Interviewer: The target is a DNA-binding protein from Gemmatimonadota, possibly just one domain of it: MTKTDATHPNADAFPLVGGQALRALAHAGIRSLSELSLWTEHDLSQLHGIGPKALRLLKESLANVGRHLRLPS

The starting nanobody, numbered sequentially along its chain, is: QVQLQESGGGLVEAGGSLRLSCLGSGLRGSSSPMGWFRQAPGKEREFVASIVWSDGSTNYADSVKGRFTISRDNAKNTVYLQMSSLKPEDTAVYYCAGIGPSPKLVWGQGTQVTVSS

This is the structural model for those sequences.
């Protein structure tokens, strides 16, 4: 449980992944944590600005709410 | 470029069934996934199901497993969501989503599903 701030209305917010990662997500049209469930780790890693640390933080945030990236086939 | 168009939404009684369709323009033989999200009033948009065009592999949210089935018809460039045993909490706008070549997330316009008791 990494996000408990009741003053922020969007409970589906990204973790603190850094400015480059946030810009990469925005450029790819990804606006919230739940939208990542369509994406594989491989596809996310193709985004310029998404490094291993950002991927780890995103995966951890998804797991905290009982979700995950799209599993590889 | 990818364009997505949903259809098949409507009003249905609890316990009923609906089939949603998503026509995917600009996709052919792609290994990219396509899928469905939904957004209930006052809630964030949530993942429902996805399928990969090339091999038909699927993922489902736990809340819909056993009740919803995603499938595809490559010849028609269409993905389907068969919804069964519908509950009032399934009421939402359902969005088709896909990942284009950049890669970039692309959305349809949404179709309303309303499940009455």
């Amino acid at each position: 449980m990494t996000k408990t701030d009741a003053t922020h209305p969007n409970a589906d917010a990204f973790p603190l992944v850094g400015g480059q990662a946030l810009r990469a997500l925005a450029h790819a049209g990804i606006r919230s944590l739940s939208e990542l469930s369509l994406w594989t780790e491989h596809d996310l890693s193709q985004l310029h600005g998404i490094g291993p640390k950002a991927l780890r933080l995103l995966k951890e945030s998804l797991a905290n709410v009982g979700r995950h990236l799209r599993l590889p086939s | 470029q990818v364009q997505l168009q949903e259809s098949g939404g409507g009003l249905v009684e609890a316990g009923g069934s609906l089939r949603l369709s998503c026509l995917g323009s600009g996709l052919r033989g792609s290994s990219s996934p396509m899928g469905w999200f939904r957004q209930a009033p006052g809630k964030e948009r949530e993942f429902v199901a996805s399928i990969v065009w090339s091999d038909g592999s699927t993922n489902y949210a736990d809340s819909v497993k056993g009740r919803f089935t995603i499938s595809r018809d490559n010849a028609k460039n269409t993905v389907y969501l068969q919804m069964s045993s519908l509950k009032p909490e399934d009421t939402a706008v359902y969005y088709c989503a896909g990942i284009g070549p950049s890669p970039k997330l692309v959305w349809g316009q949404g179709t309303q599903v309303t499940v009455s008791s």

How does it sit?

Designer: All structures and outcomes here are computed, with nothing measured. The binder's CDR3 residues Ile99, Pro103 and Leu105 lie against a patch including the target's Gly29, Leu38, Trp39 and Leu47. Framework residues Phe37, Phe47 and Trp107 cover the target helix bearing Glu35 and Ser37, while CDR2 reaches the target's tail at Arg70 and Ser73.

Interviewer: What happens with Asp55Gln, Asn59Thr and Ile99Phe together?

Designer: They are predicted to be very damaging. In CDR2, Asp55 had a hydrogen bond to the target's Ser73 and Asn59 grazed Arg70, while Ile99 rested on Leu38 and Trp39. The variant has no reliable pose, and no single swap can be blamed.

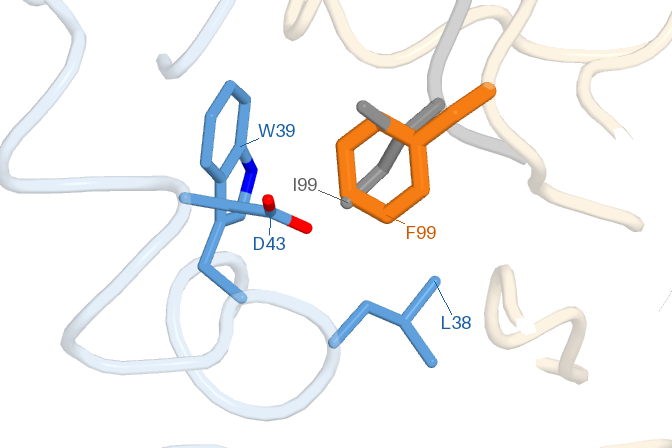
Ile99Phe near target Leu38, Trp39 and Asp43, with the old side chain gray, the new one orange and target residues blue. Dashes in these pictures mark polar contacts in a single prediction; the discussion ignores those that don't recur across predictions.

Interviewer: And Ser57His, in CDR2?

Designer: It is predicted to be tolerated, with no real change. Serine's backbone and side-chain hydrogen bonds to the target's Arg70 give way to histidine lying against Ser73, perhaps an even trade. The starting sequence remains the working design.

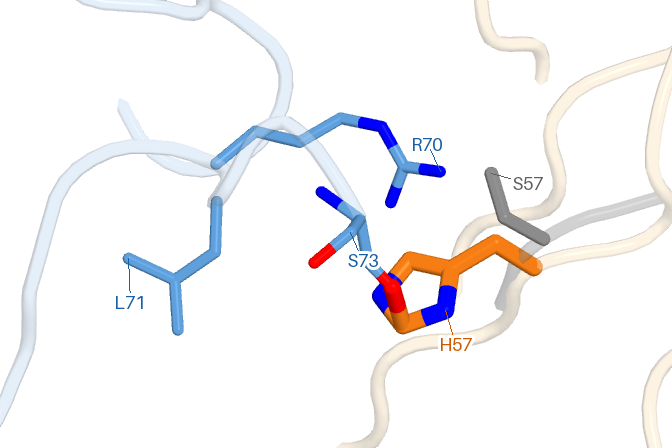
Ser57His beside target Arg70, Leu71 and Ser73.

Interviewer: What about Ile99Ser?

Designer: That is predicted to destabilize the complex severely. No dependable pose emerges, probably because a small polar side chain cannot cover the target's Leu38 and Trp39 as isoleucine does.

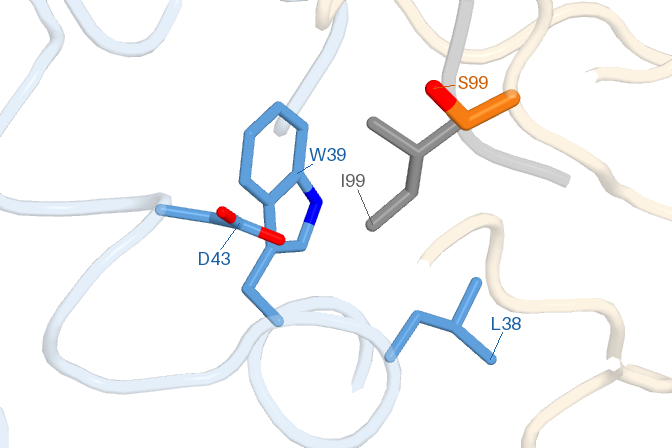
Ile99Ser with target Leu38, Trp39 and Asp43.

Interviewer: And Ile99Leu?

Designer: It is predicted to be harmful, though less so than serine. The pose is again uncertain. Leucine is just as large and greasy as isoleucine but branches farther from the backbone, so shape seems to matter against the target's Leu38 and Trp39.

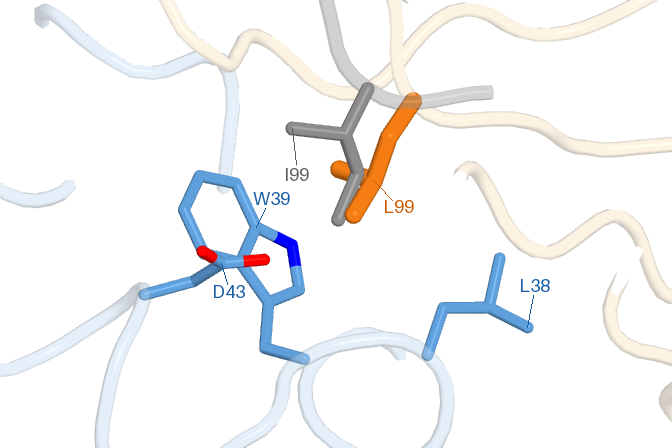
Ile99Leu with target Leu38, Trp39 and Asp43.

Interviewer: How does Asn59Asp fare?

Designer: This swap is predicted to be advantageous, and it enters the working design. Asparagine only brushed the target's Arg70, whereas aspartate settles against it. A negative charge plausibly suits this arginine-bearing tail, although no salt bridge appears at this stage.

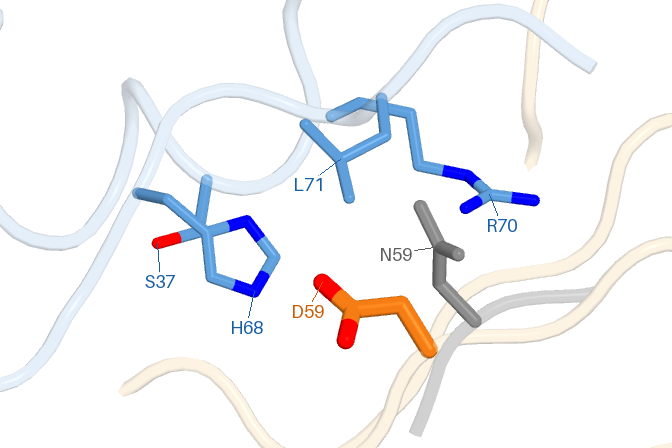
Asn59Asp among target Ser37, His68, Arg70 and Leu71.

Interviewer: The next round combines Pro33Ile, Val52Asp and Gly98Phe.

Designer: The combination is predicted to be harmful. In CDR1, isoleucine keeps proline's contacts with the target's Leu38 and Arg70. Positions 52 and 98 still only skim Arg70 and Leu38, respectively. The binder's Ser31 gains a hydrogen bond to the target's Asp43, but Asp59 comes off Arg70, which may contribute.

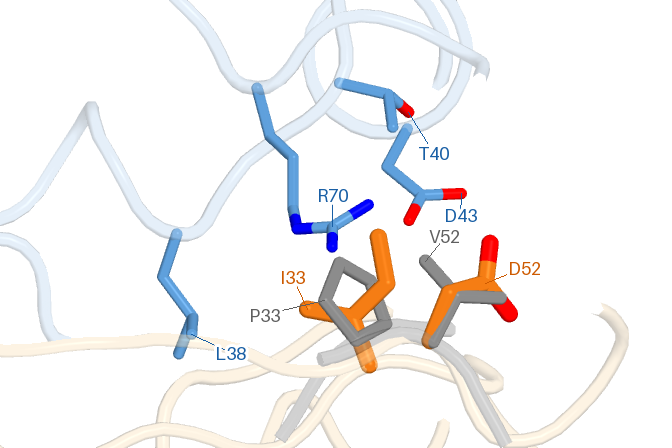
Pro33Ile and Val52Asp near target Leu38, Thr40, Asp43 and Arg70.

Interviewer: What does Val52Thr do alone?

Designer: It is predicted to destabilize the complex. Threonine, like valine, hardly reaches the target's Arg70, but its neighbors shift. The binder's Phe47 meets the target's Arg67 and Asp59 forms a salt bridge with it, while Ser50 and Ser57 lose their hydrogen bonds to Arg70. Those losses apparently outweigh the gains.

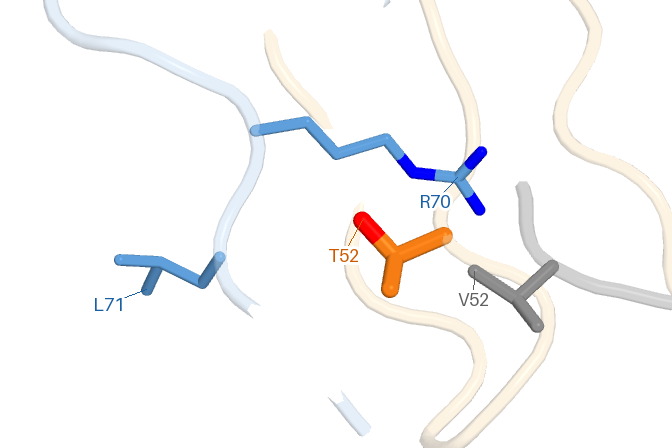
Val52Thr beside target Arg70 and Leu71.

Interviewer: And Ser32Thr with Ser57Lys and Asp59Gly?

Designer: Together they are predicted to be highly damaging. Position 32 loses its faint touch on the target's Asp43, Lys57 exchanges the Arg70 hydrogen bonds for a glancing contact with Leu71, and Gly59 makes no lasting contact. Adding a positive charge and removing a negative one near arginine looks unfavorable, though the effects cannot be separated.

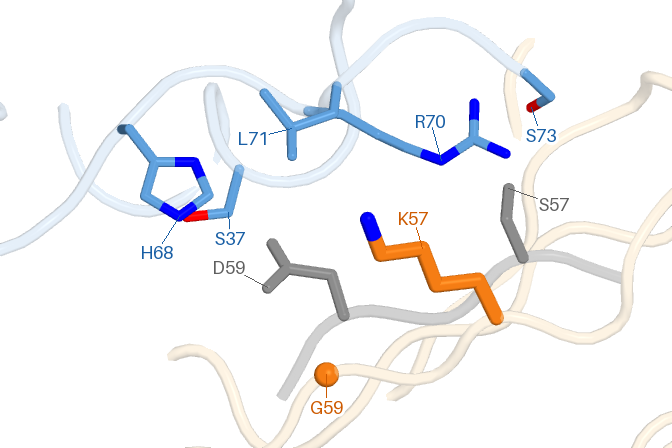
Ser57Lys and Asp59Gly among target Ser37, His68, Arg70, Leu71 and Ser73.

Interviewer: What about Ser57Tyr?

Designer: Tyrosine there is predicted to be harmful. It keeps the backbone hydrogen bond to the target's Arg70 and lies across Arg70 and Leu71, but loses the side-chain bond. The binder's Asp59 leaves Arg70 for a salt bridge with Arg67, which Phe47 also meets. Since histidine was tolerated without serine's bonds, the larger ring's disturbance of its neighbors may be the cost.

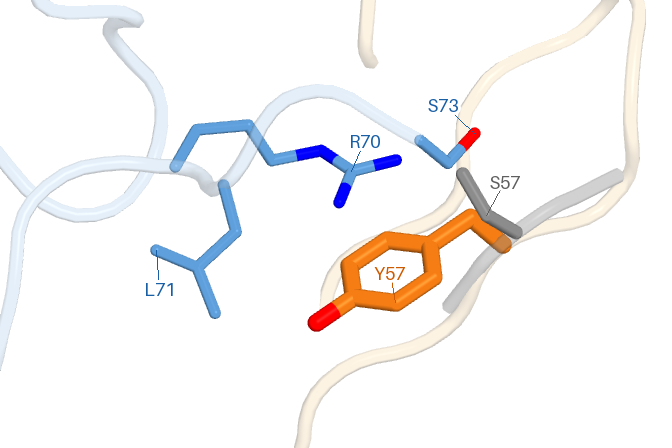
Ser57Tyr beside target Arg70, Leu71 and Ser73.

Interviewer: Then Asp59Asn, Ser102Arg and Pro103Phe?

Designer: That set is predicted to destabilize the complex greatly. Phe103 adds the target's Asp43 and Gln46 to proline's partners, Trp39 and Leu47, while position 102 stays without a stable partner. Asn59 undoes the earlier gain, leaving Arg70 and just grazing His68. The binder also loses Ser50's and Ser57's backbone-side grip on the tail, as two hydrogen bonds to Arg70 break, and Lys104 leaves the target's Ala28.

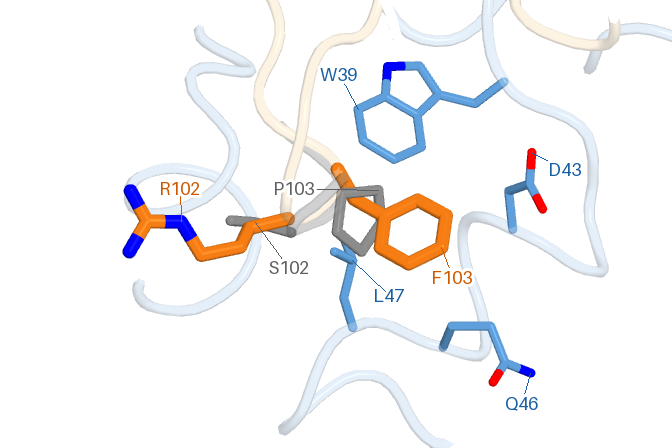
Pro103Phe and Ser102Arg near target Trp39, Asp43, Gln46 and Leu47.

Interviewer: How about Leu105Tyr, in CDR3?

Designer: It is predicted to be damaging. Tyrosine retains leucine's backbone hydrogen bond with the target's Ala28 and its contacts with Gly29, Glu35 and Trp39. It adds Ile30, Leu38 and a hydrogen bond to Glu35's backbone. The local contacts don't explain the result, though the binder's Asp59 does slip off Arg70.

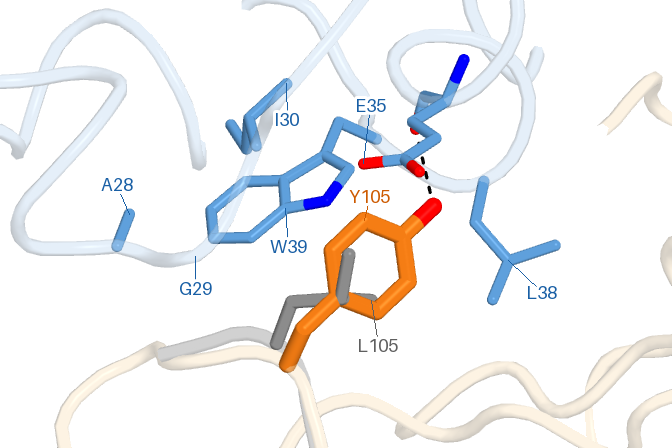
Leu105Tyr among target Ala28, Gly29, Ile30, Glu35, Leu38 and Trp39.

Interviewer: And Pro33Glu, Gly35Asp and Ser57Phe?

Designer: These are predicted to be very harmful, with no credible pose. Pro33 lay on the target's Leu38 and Arg70, Gly35 grazed Leu38, and Ser57 bonded to Arg70. Two acids beside a leucine could be costly to bury, but the phenylalanine may share the blame.

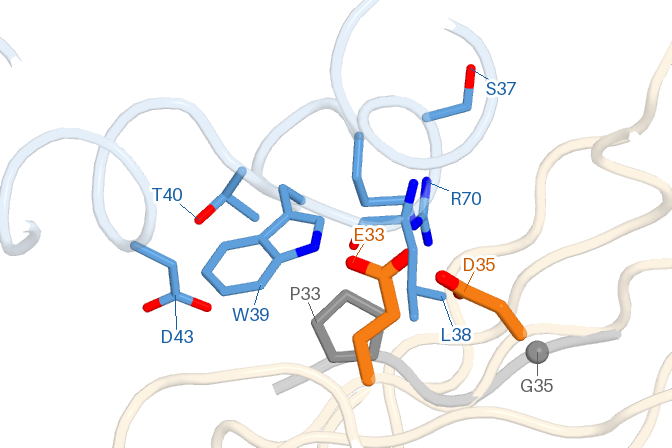
Pro33Glu and Gly35Asp, laid onto the earlier design's pose, near target Ser37, Leu38, Trp39, Thr40, Asp43 and Arg70.

Interviewer: What of Pro33Tyr, Pro103Phe and Lys104Glu?

Designer: This trio is predicted to be severely damaging, and the model cannot place the binder with confidence. The original residues met the target's Leu38 and Arg70, Trp39 and Leu47, and Ala28, respectively. Replacing two rigid prolines with bulky aromatics may reshape the loops, and the charge reversal could also matter.

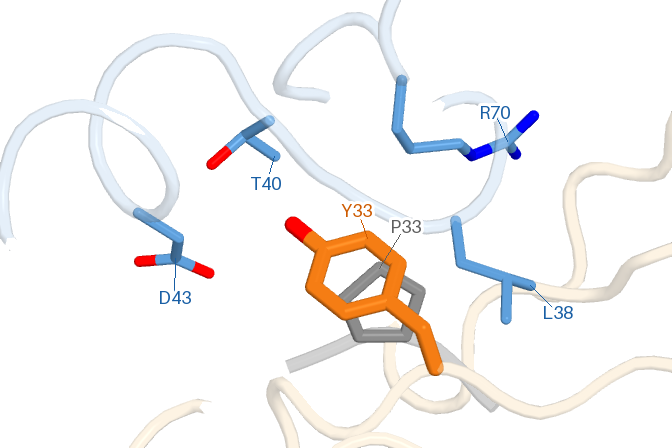
Pro33Tyr near target Leu38, Thr40, Asp43 and Arg70.

Interviewer: And Asp55Ser?

Designer: It is predicted to be helpful, so the working design now carries Ser55 and Asp59. Aspartate's hydrogen bond to the target's Ser73 fades to a light touch, while the binder's Ser32 gains one to Asp43. The smaller, neutral residue may let the loops settle differently.

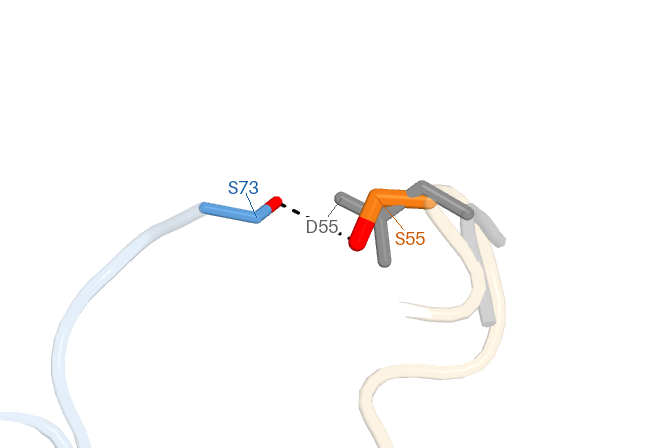
Asp55Ser beside target Ser73.

Interviewer: What happens with Ser31Asp, Val52Thr and Ser57His?

Designer: They are predicted to destabilize the complex. Position 31, in CDR1, shifts its slight contact from the target's Thr40 to Arg70, and Thr52 now hydrogen-bonds to Arg70. His57 gives up Arg70 and Ser73 for Leu71, while Ser55 moves against Ser73. CDR1 loosens, which may explain the result: its Arg28 loses a salt bridge to the target's Asp43, Ser32 its bond to Asp43, and Pro33 its contact with Thr40.

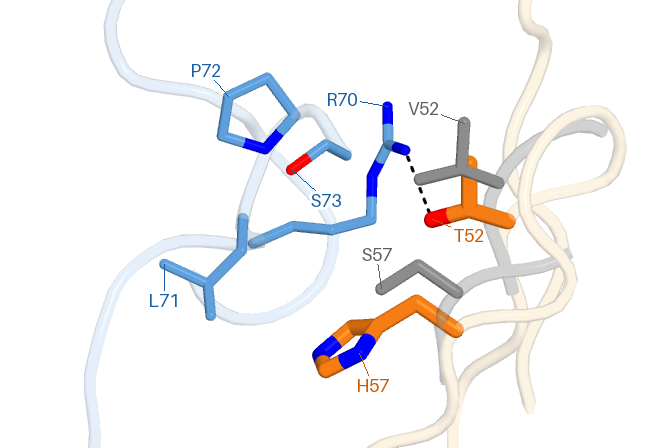
Ser57His and Val52Thr beside target Arg70, Leu71, Pro72 and Ser73.

Interviewer: And Ser31Asp, Val52Thr and Trp53Leu?

Designer: This group is predicted to stabilize the complex and joins the working design. Asp31 again skims the target's Arg70 and Thr52 bonds to it, while neither residue at 53 holds a contact. The binder's Asp59 gains a hydrogen bond to the target's His68, and Tyr60's backbone gains one to Arg67. Ser32's bond, Pro33's Thr40 contact and Ser57's backbone bond go, but Arg28's salt bridge survives. No swap earns sole credit, and threonine's effect seems to depend on its surroundings.

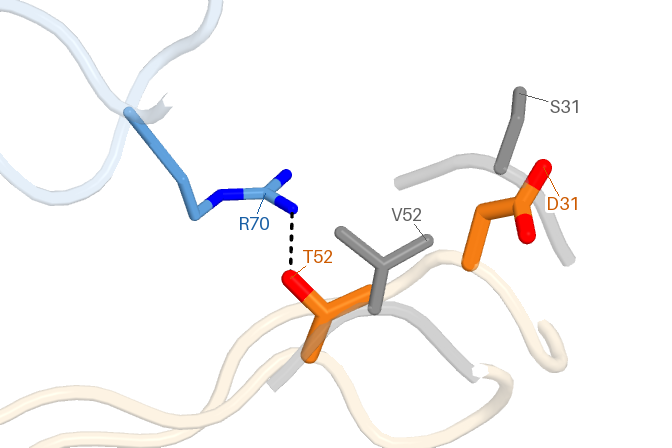
Val52Thr and Ser31Asp beside target Arg70.

Interviewer: Which design comes out best?

Designer: That one, carrying Ser31Asp, Val52Thr, Trp53Leu, Asp55Ser and Asn59Asp. It has a confident modelled interface and is predicted to bind far better than the start: QVQLQESGGGLVEAGGSLRLSCLGSGLRGSDSPMGWFRQAPGKEREFVASITLSSGSTDYADSVKGRFTISRDNAKNTVYLQMSSLKPEDTAVYYCAGIGPSPKLVWGQGTQVTVSS

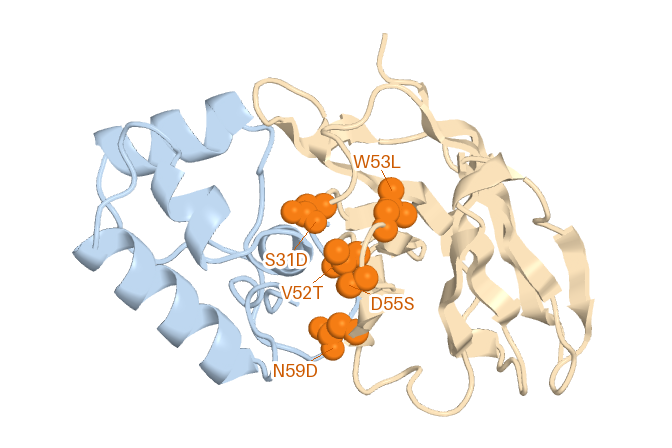
The final complex, with the target pale blue, the binder pale orange and side chains that differ from the start as orange spheres.

Interviewer: So what does this target want from a binder?

Designer: The predictions favor a closely fitted hydrophobic face over the target's Leu38 and Trp39: isoleucine at binder position 99, with Pro33, Pro103 and Leu105 retained, and framework aromatics Phe37, Phe47 and Trp107 along the helix.

At the edges they favor polar partners. The binder's Asp59 pairs with the target's Arg67 and His68, and Arg28 with Asp43. Serine is preferred to aspartate at 55, and Thr52 can bond to Arg70, though its only favorable showing comes alongside Asp31 and Leu53.

They disfavor serine or leucine at 99, tyrosine at 57 or 105, and combinations that replace either proline or remove Asp59. Extra contact from a bigger side chain is no guarantee of better predicted binding.